Side-chain substitutions in a nanobody against adenosylcobinamide kinase

The target is adenosylcobinamide kinase from Fretibacterium: MHLIIGGRYSGKRAYALTLFPEGVQVLICDLAREQPEAVTEAGLAINLQEAVRTLLRRDTDATEFFTARLERLRHSVLVGDEVGSGVVPVDPFERLWRDETGFLYQMLAREAERVDRVWAGIPTRLKG

The starting nanobody, numbered sequentially along its chain, is: QVQLVETGGGLVQPGGSLRLSCTASGFTFSYYAMYWVRQAPGKGLEWLSEISGKGRYISYADSVKGRFTISRDNAKNTLYLQMNSLQPDDTAVYFCAKLKDGYTDLNPENFYWGQGTQVTVSS

Predicted complex (target, then binder):
């Protein structure tokens, strides 16, 4: 499993696509537009932080949801926005979402074979 | 095929109470957060309350905190709004709402809406 994290508009998706062979059609799961269960149906999943919103609204623990699916995700590339830096959100839901996304990322980074952070289009290897 | 039907509106005196119901069909009710929203005459939408799929998370707008109570009965696919201490400025059409699949932002265009139920608070 390969985890890619970066700020909004950092070029994370473009970088993630470079990891796949040219001429191979990549199935992409957009977690801002698909149910979280779809994460295991594609080699590339984007907007990982949005699955946390959907799962919170469902009263499902996001870390438990992904932990149960780790074997099926072992070859996946997962892309998400960095959250939890800067000012603490005033909205209680946004605060909960920020914290739960952080917990998910800690678990995924621990289980991933490779972790990259992308800033301004520049990937930096954090693990692997 | 998603359907939301609000009932329980009516005319009530200031200080009175009403209980609104929203019956849902066409989706797995317990999987989804549900919302109450109102629209007063000549005004925009006011988001009143949210309840998560199993009720673990609940929030209220400041304008209704302590007077309104959101609840749900997942066995009956029904959302409720208990409204107490009603005042004339609570007069509005009240809607229940459900976010469409494939969206996480709370833009009104991303919701299924019921037809609404009229609440009128008048002496």
């Amino acid at each position: 499993m390969h985890l890619i994290i970066g700020g909004r508009y950092s070029g994370k998706r473009a970088y993630a696509l470079t990891l796949f062979p040219e001429g191979v059609q990549v199935l992409i799961c957009d977690l801002a537009r698909e149910q979280p269960e779809a994460v295991t149906e594609a080699g590339l999943a984007i907007n990982l932080q949005e699955a946390v919103r959907t799962l919170l609204r469902r009263d499902t623990d996001a870390t438990e949801f992904f932990t149960a699916r780790l074997e099926r995700l072992r070859h996946s590339v997962l892309v998400g926005d960095e959250v939890g830096s800067g000012v603490v959100p005033v909205d209680p839901f946004e605060r909960l979402w920020r914290d739960e996304t952080g917990f998910l990322y800690q678990m995924l980074a621990r289980e991933a074979e490779r972790v990259d952070r992308v800033w301004a289009g520049i990937p930096t290897r954090l693990k692997g | 095929q998603v359907q939301l039907v609000e009932t329980g509106g009516g005319l009530v005196q200031p200080g009175g109470s009403l209980r609104l119901s929203c019956t849902a069909s066409g989706f797995t009710f317990s999987y989804y957060a549900m919302y109450w929203v109102r629209q007063a005459p000549g005004k925009g939408l006011e988001w009143l309350s949210e309840i998560s799929g199993k009720g673990r998370y609940i929030s209220y707008a400041d304008s209704v905190k302590g007077r309104f109570t959101i609840s749900r009965d997942n066995a009956k696919n029904t959302l409720y709004l208990q409204m107490n201490s009603l005042q004339p400025d609570d007069t509005a059409v009240y809607f229940c709402a459900k976010l469409k699949d494939g969206y996480t932002d709370l833009n009104p265009e991303n919701f299924y809406w019921g037809q609404g139920t009229q609440v009128t608070v008048s002496s």

Every structure and every effect on binding described here is a computed prediction, not a measurement.

The first variant changes the binder's K to R at position 54 and P to L at position 108. K54, in CDR2, rests against target D59 and hydrogen bonds to it through the backbone, while P108, in CDR3, has no lasting contact. Is predicted binding tighter or looser? Looser, so the starting design remains the parent sequence, the best so far on which each variant is built. The variant cannot be placed reliably on the target, leaving the cause unclear.

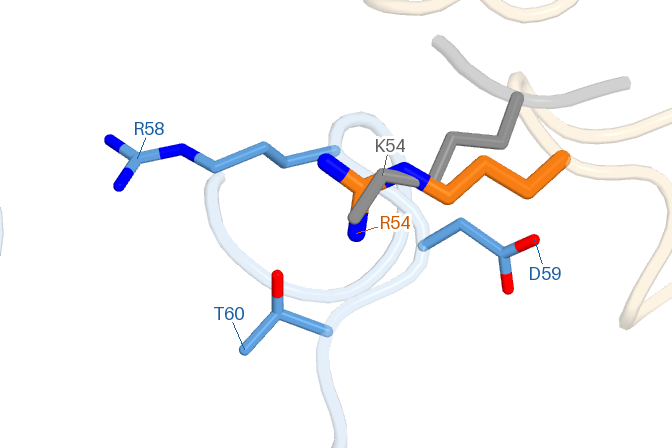
K to R at position 54 beside target R58, D59 and T60, with the old side chain gray, the new one orange and target residues blue. Each close-up shows one of several predicted models, with close polar atoms joined by dashes; the discussion ignores those that don't recur across predictions.

Next come K to N at position 54, again beside target D59, and G to T at position 102, where CDR3 grazes target A32, R33 and E34. Is this a gain, a loss or neutral for modelled binding? A large loss, with no dependable pose. Glycine allows backbone shapes that threonine resists, so CDR3 may be strained, though either substitution could be responsible.

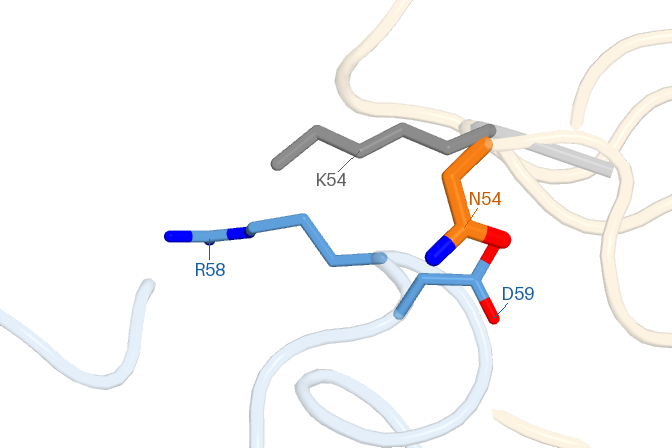
K to N at position 54, overlaid on the parent's pose, with target R58 and D59.

Another variant has S to K at position 52 and T to Y at position 104. Binder S52 hydrogen bonds to target D59. T104, in CDR3, sits against target E50 and hydrogen bonds to it, while its backbone bonds to target R57. Would this variant be expected to outbind the parent sequence? Probably not; it falls far short. No convincing complex emerges, perhaps because these closely fitted polar sites lack room for larger side chains.

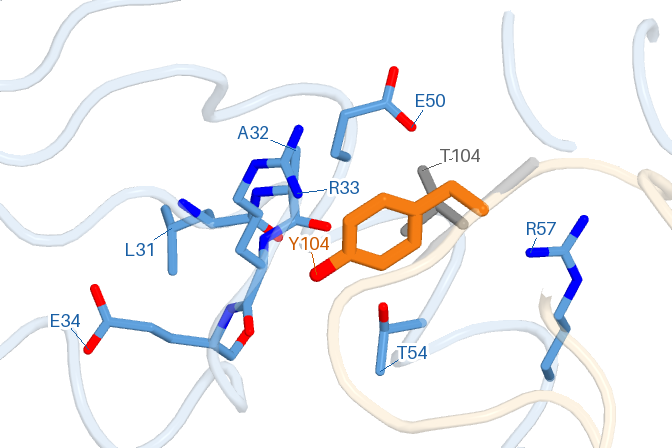
T to Y at position 104, overlaid on the parent's pose, with target residues including A32, E50 and R57.

Now take Y to D at position 31 and T to G at position 104. Y31, in CDR1, leans on target R58, and T104 supplies the hydroxyl that meets target E50. What is the verdict on predicted binding? Much looser, and the binder's placement is uncertain. Glycine has no side chain to offer target E50 and may slacken the loop, although its effect is not isolated here.

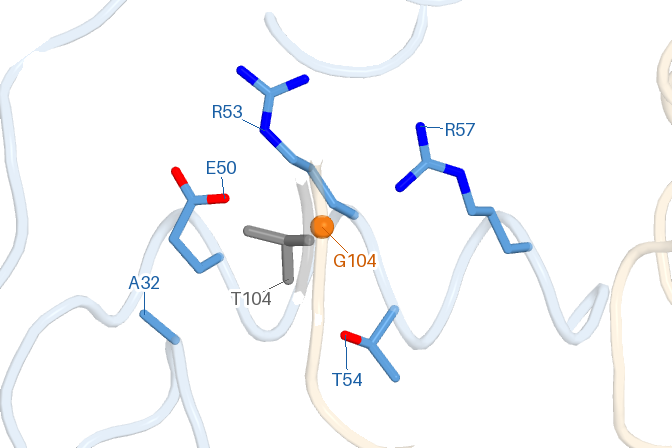
T to G at position 104, with target A32, E50, R53, T54 and R57.

Binder Y35 lightly brushes target R57, and binder K54 lies against target D59. Is computed binding tighter or looser after Y to E at position 35 and K to Q at position 54? Far looser. An acid near an arginine might look attractive, but no reliable pose results. One possibility is that glutamate cannot fill the space the aromatic ring occupies.

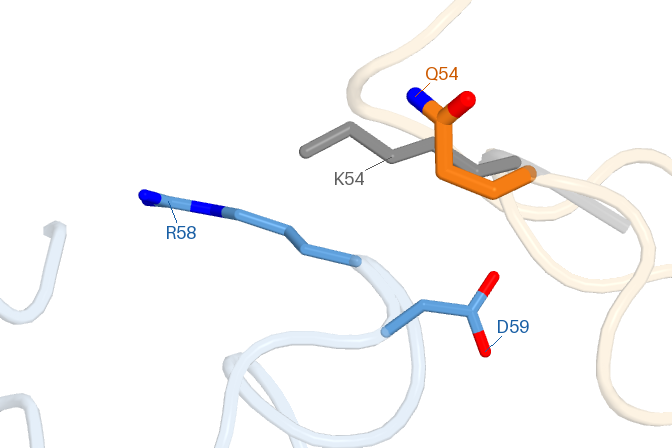
K to Q at position 54, with target R58 and D59.

T to G at position 104 returns, now with F to Y at position 111. The threonine engages target E50 and R57, whereas F111, also in CDR3, makes no consistent contact. Gain, loss or neutral in the prediction? A heavy loss, again without a settled pose. Removing the threonine has fared badly with different partners, which points toward position 104 without proving it.

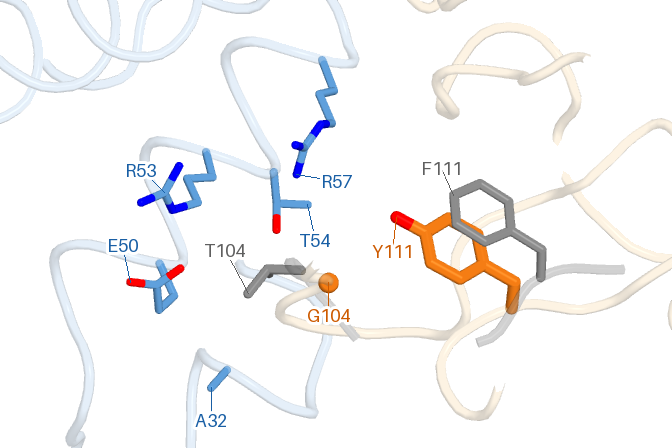
T to G at position 104 and F to Y at position 111, with target residues including E50 and R57.

Consider G to A at position 53 with Y to P at position 103. Binder G53 shares a backbone-to-backbone hydrogen bond with target R57, and Y103 only skims target A32 and R33. If built, would this variant beat the parent sequence? Most likely, yes: predicted binding is far better, and it becomes the new parent sequence.

Binder A53 keeps that bond, nestles against target R58 and adds a backbone hydrogen bond to target D59. P103 still only skims the surface, but neighboring T104 gains a backbone bond to target A32. Binder Y57 also shifts from target F93 to target D59 and L96. Alanine and proline both restrict the backbone and may hold their loops in a suitable shape, but the credit cannot be divided.

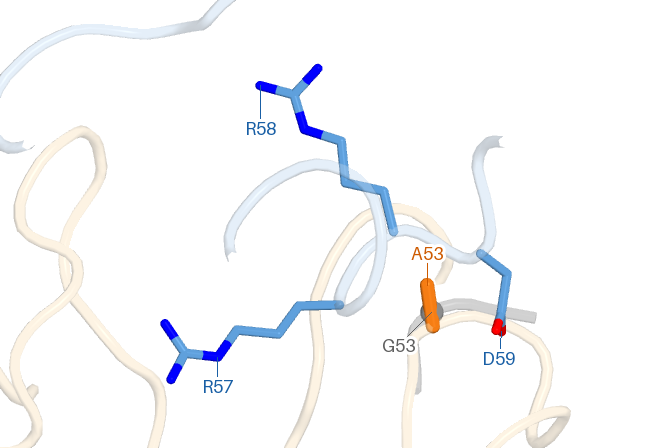
G to A at position 53, with target R57, R58 and D59.

The next variant carries E to L at position 50 and D to Y at position 105. The binder's own E50, in CDR2, forms a salt bridge with target R57, while D105 has no regular partner on the target. Is modelled binding tighter, looser or the same? Much looser, with no trustworthy pose. Leucine cannot pair with arginine's charge, a plausible cause, though the new tyrosine may contribute.

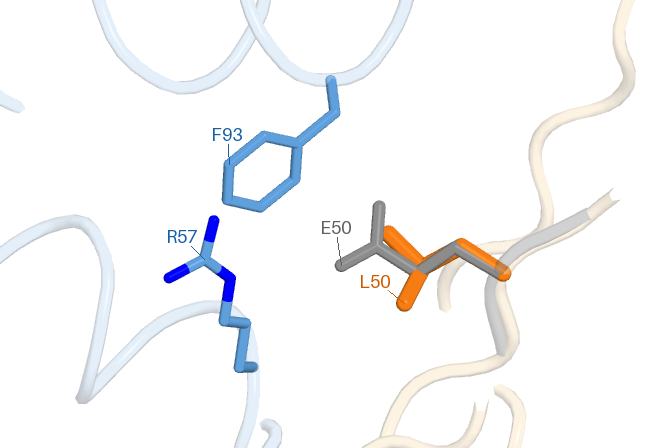
E to L at position 50, overlaid on the parent's pose, with target R57 and F93.

In the parent sequence, binder Y31 now only just reaches target R58, and binder D101 rests on target Q35. Tighter or looser after Y to D at position 31 and D to N at position 101? Tighter, by prediction, and both substitutions are carried forward. D31 and N101 make much the same contacts as their predecessors, so the contacts do not explain the gain. Aspartate is evidently tolerated at position 31 here, which adds suspicion to its earlier partner, glycine at position 104.

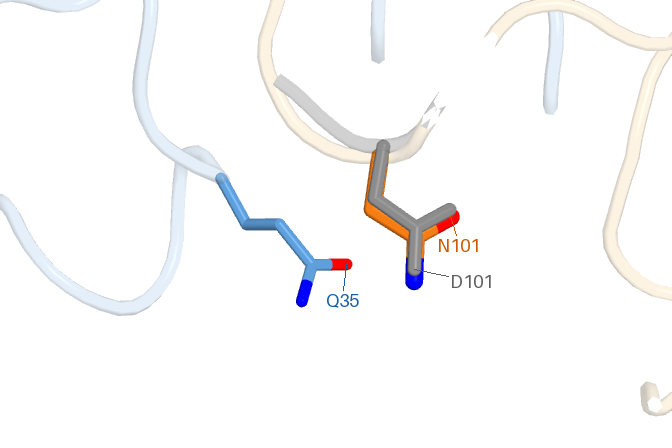
D to N at position 101, with target Q35.

Adjacent CDR3 residues change next: P to V at position 103 and T to Q at position 104. P103 grazes target A32 and R33, while T104 fits against target A32 and E50 and hydrogen bonds to them and to target R57. Is the computed effect a gain, a loss or neutral? A large loss, leaving no clear pose. Glutamine may be too long for the threonine's niche, and the loop may miss proline's stiffness.

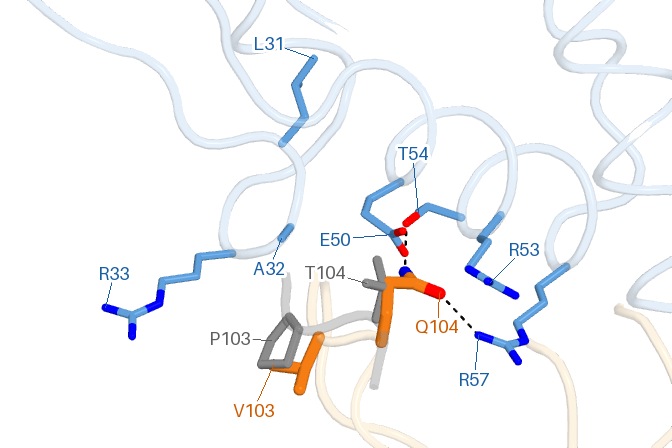
T to Q at position 104 and P to V at position 103, with target residues including A32, R33, E50 and R57.

Another pairing is A to G at position 53 and T to G at position 104. Binder A53 lies along target R57, R58 and D59, and T104 links target A32, E50 and R57. Would this variant bind better than the parent sequence? Probably not; it is predicted to fall well behind, by a wide margin, and cannot be positioned with confidence. The glycines likely cost both side-chain contact and loop rigidity.

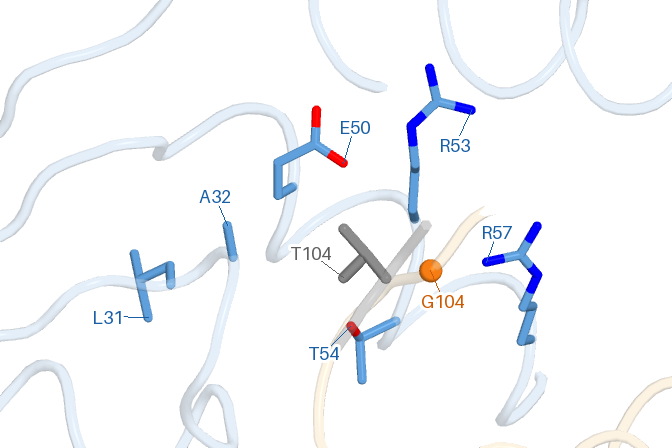
T to G at position 104, with target L31, A32, E50, R53, T54 and R57.

E to Q at position 50 comes alone, altering the binder residue that forms the salt bridge to target R57. What is the predicted verdict: tighter, looser or the same? Far looser. Q50 loses the bridge and merely brushes target D91 and F93. Glutamine is about the size of glutamate but neutral, so the negative charge appears to be what matters.

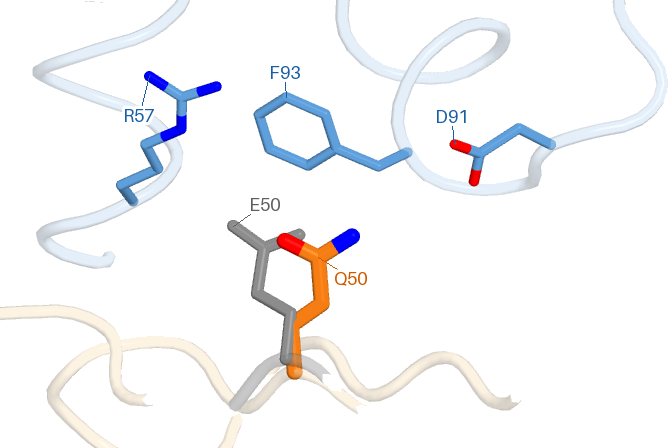
E to Q at position 50, with target R57, D91 and F93.

Binder Y57, in CDR2, lies against target D59 and L96. Does Y to T at position 57 tighten or loosen modelled binding? It tightens it, and this variant becomes the parent sequence. T57 settles onto target P92, F93 and L96, a nonpolar patch on a helix. Binder E50 and S52 now also reach target F93, and binder R56 gains a hydrogen bond to the backbone of target D59. The smaller side chain seems to let the whole loop seat more closely.

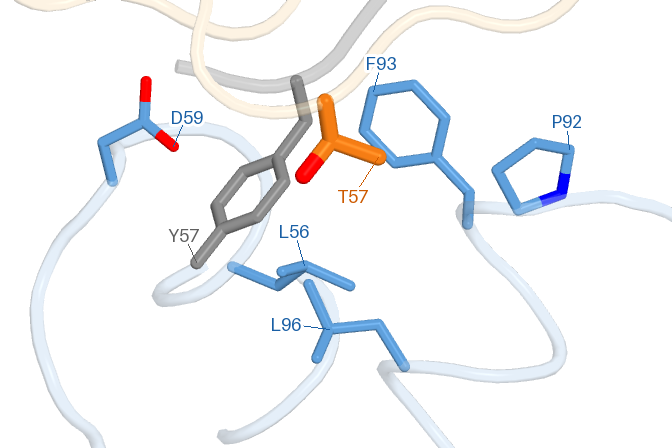
Y to T at position 57, with target L56, D59, P92, F93 and L96.

Nearby, binder S59 hydrogen bonds to target D91 and touches target P92 and F93. Is S to Y at position 59 a gain, a loss or neutral? A large predicted loss, with no credible pose. Although an aromatic ring could suit those nonpolar neighbors, it probably does not fit, and its hydroxyl would lie too far out to replace the serine's.

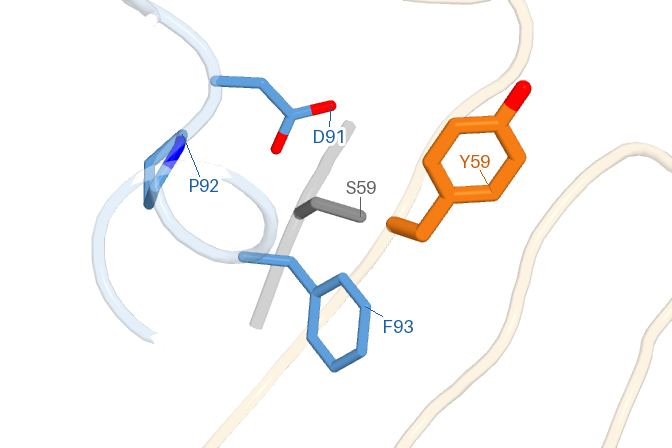
S to Y at position 59, with target D91, P92 and F93.

Binder E50 now contacts target F93 as well as pairing with target R57. Would E to K at position 50 beat the parent sequence? Probably not; computed binding is far worse, and no stable placement is predicted. Lysine would set a positive charge beside the arginine. Leucine, glutamine and lysine all lack the negative charge, the simplest explanation for their variants' shared fate.

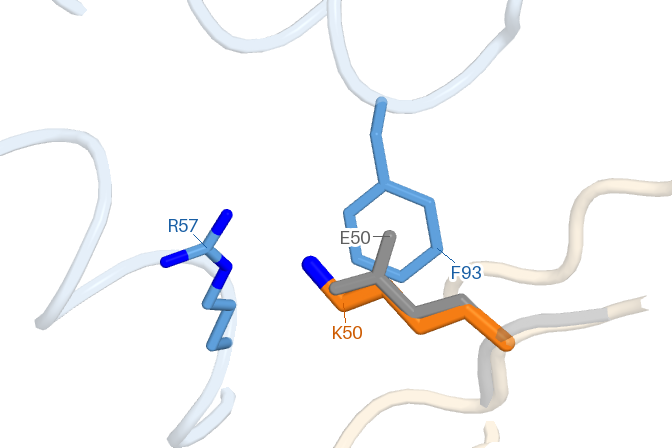
E to K at position 50, overlaid on the parent's pose, with target R57 and F93.

Take R to K at position 56 with T to Y at position 57. Binder R56 rests on target D59, bonding through both its backbone and its side chain, and T57 covers target P92, F93 and L96. Is expected binding tighter, looser or the same? Looser, so neither substitution is kept. K56 loses the bond to the backbone of target D59, and Y57 only grazes that residue. Binder E50 and S52 leave target F93, and binder S59 loses its bond to target D91. This fits the earlier preference for threonine over tyrosine, though lysine may share the blame.

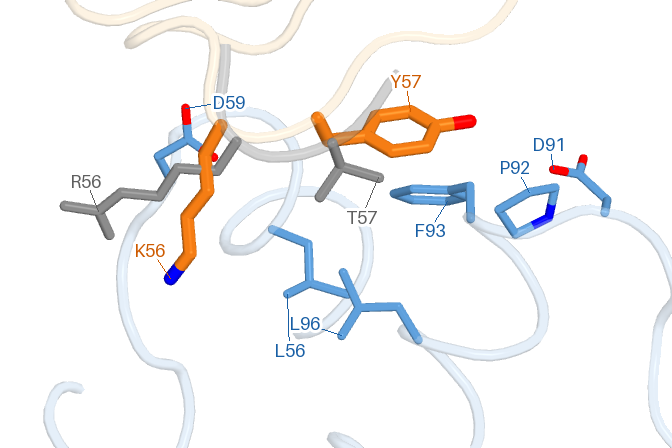
T to Y at position 57 and R to K at position 56, with target residues including D59, D91, F93 and L96.

The best design overall, predicted to bind far better than the start, carries D31, A53, T57, N101 and P103: QVQLVETGGGLVQPGGSLRLSCTASGFTFSDYAMYWVRQAPGKGLEWLSEISAKGRTISYADSVKGRFTISRDNAKNTLYLQMNSLQPDDTAVYFCAKLKNGPTDLNPENFYWGQGTQVTVSS

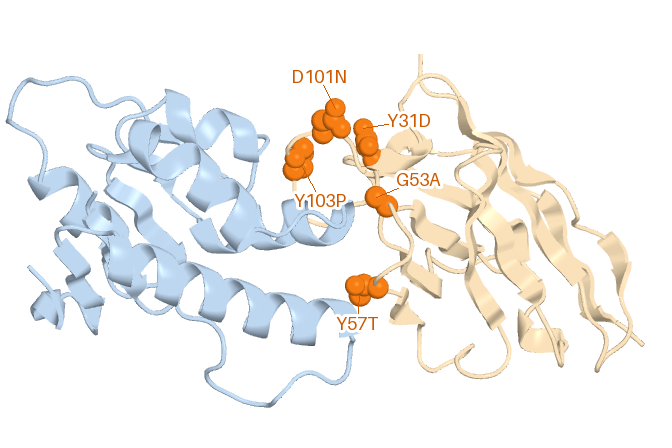
The final complex, with the target pale blue, the binder pale orange and side chains that differ from the start as orange spheres.

The predictions favor a binder that surrounds target R57 and D59. Target R57 calls for a negative charge at binder position 50, supported by contact with binder A33 and a hydrogen bond from binder Y35. Target D59 is cradled by binder S52 and the backbone of binder positions 53 to 56, where alanine, lysine, glycine and arginine make the best-ranked combination.

Compact side chains suit the neighboring surfaces: threonine at binder position 57 against target P92, F93 and L96, serine at binder position 59 for target D91, and threonine at binder position 104 between target A32, E50 and R57. In the binder, A53 with P103, and D31 with N101, are favored as pairs, with their individual contributions unresolved.

The predictions argue most directly against neutralizing or reversing the charge at binder position 50 and against bulky tyrosine at binder positions 57 and 59. Every variant replacing binder K54 or T104 also ranks lower, though always alongside another substitution.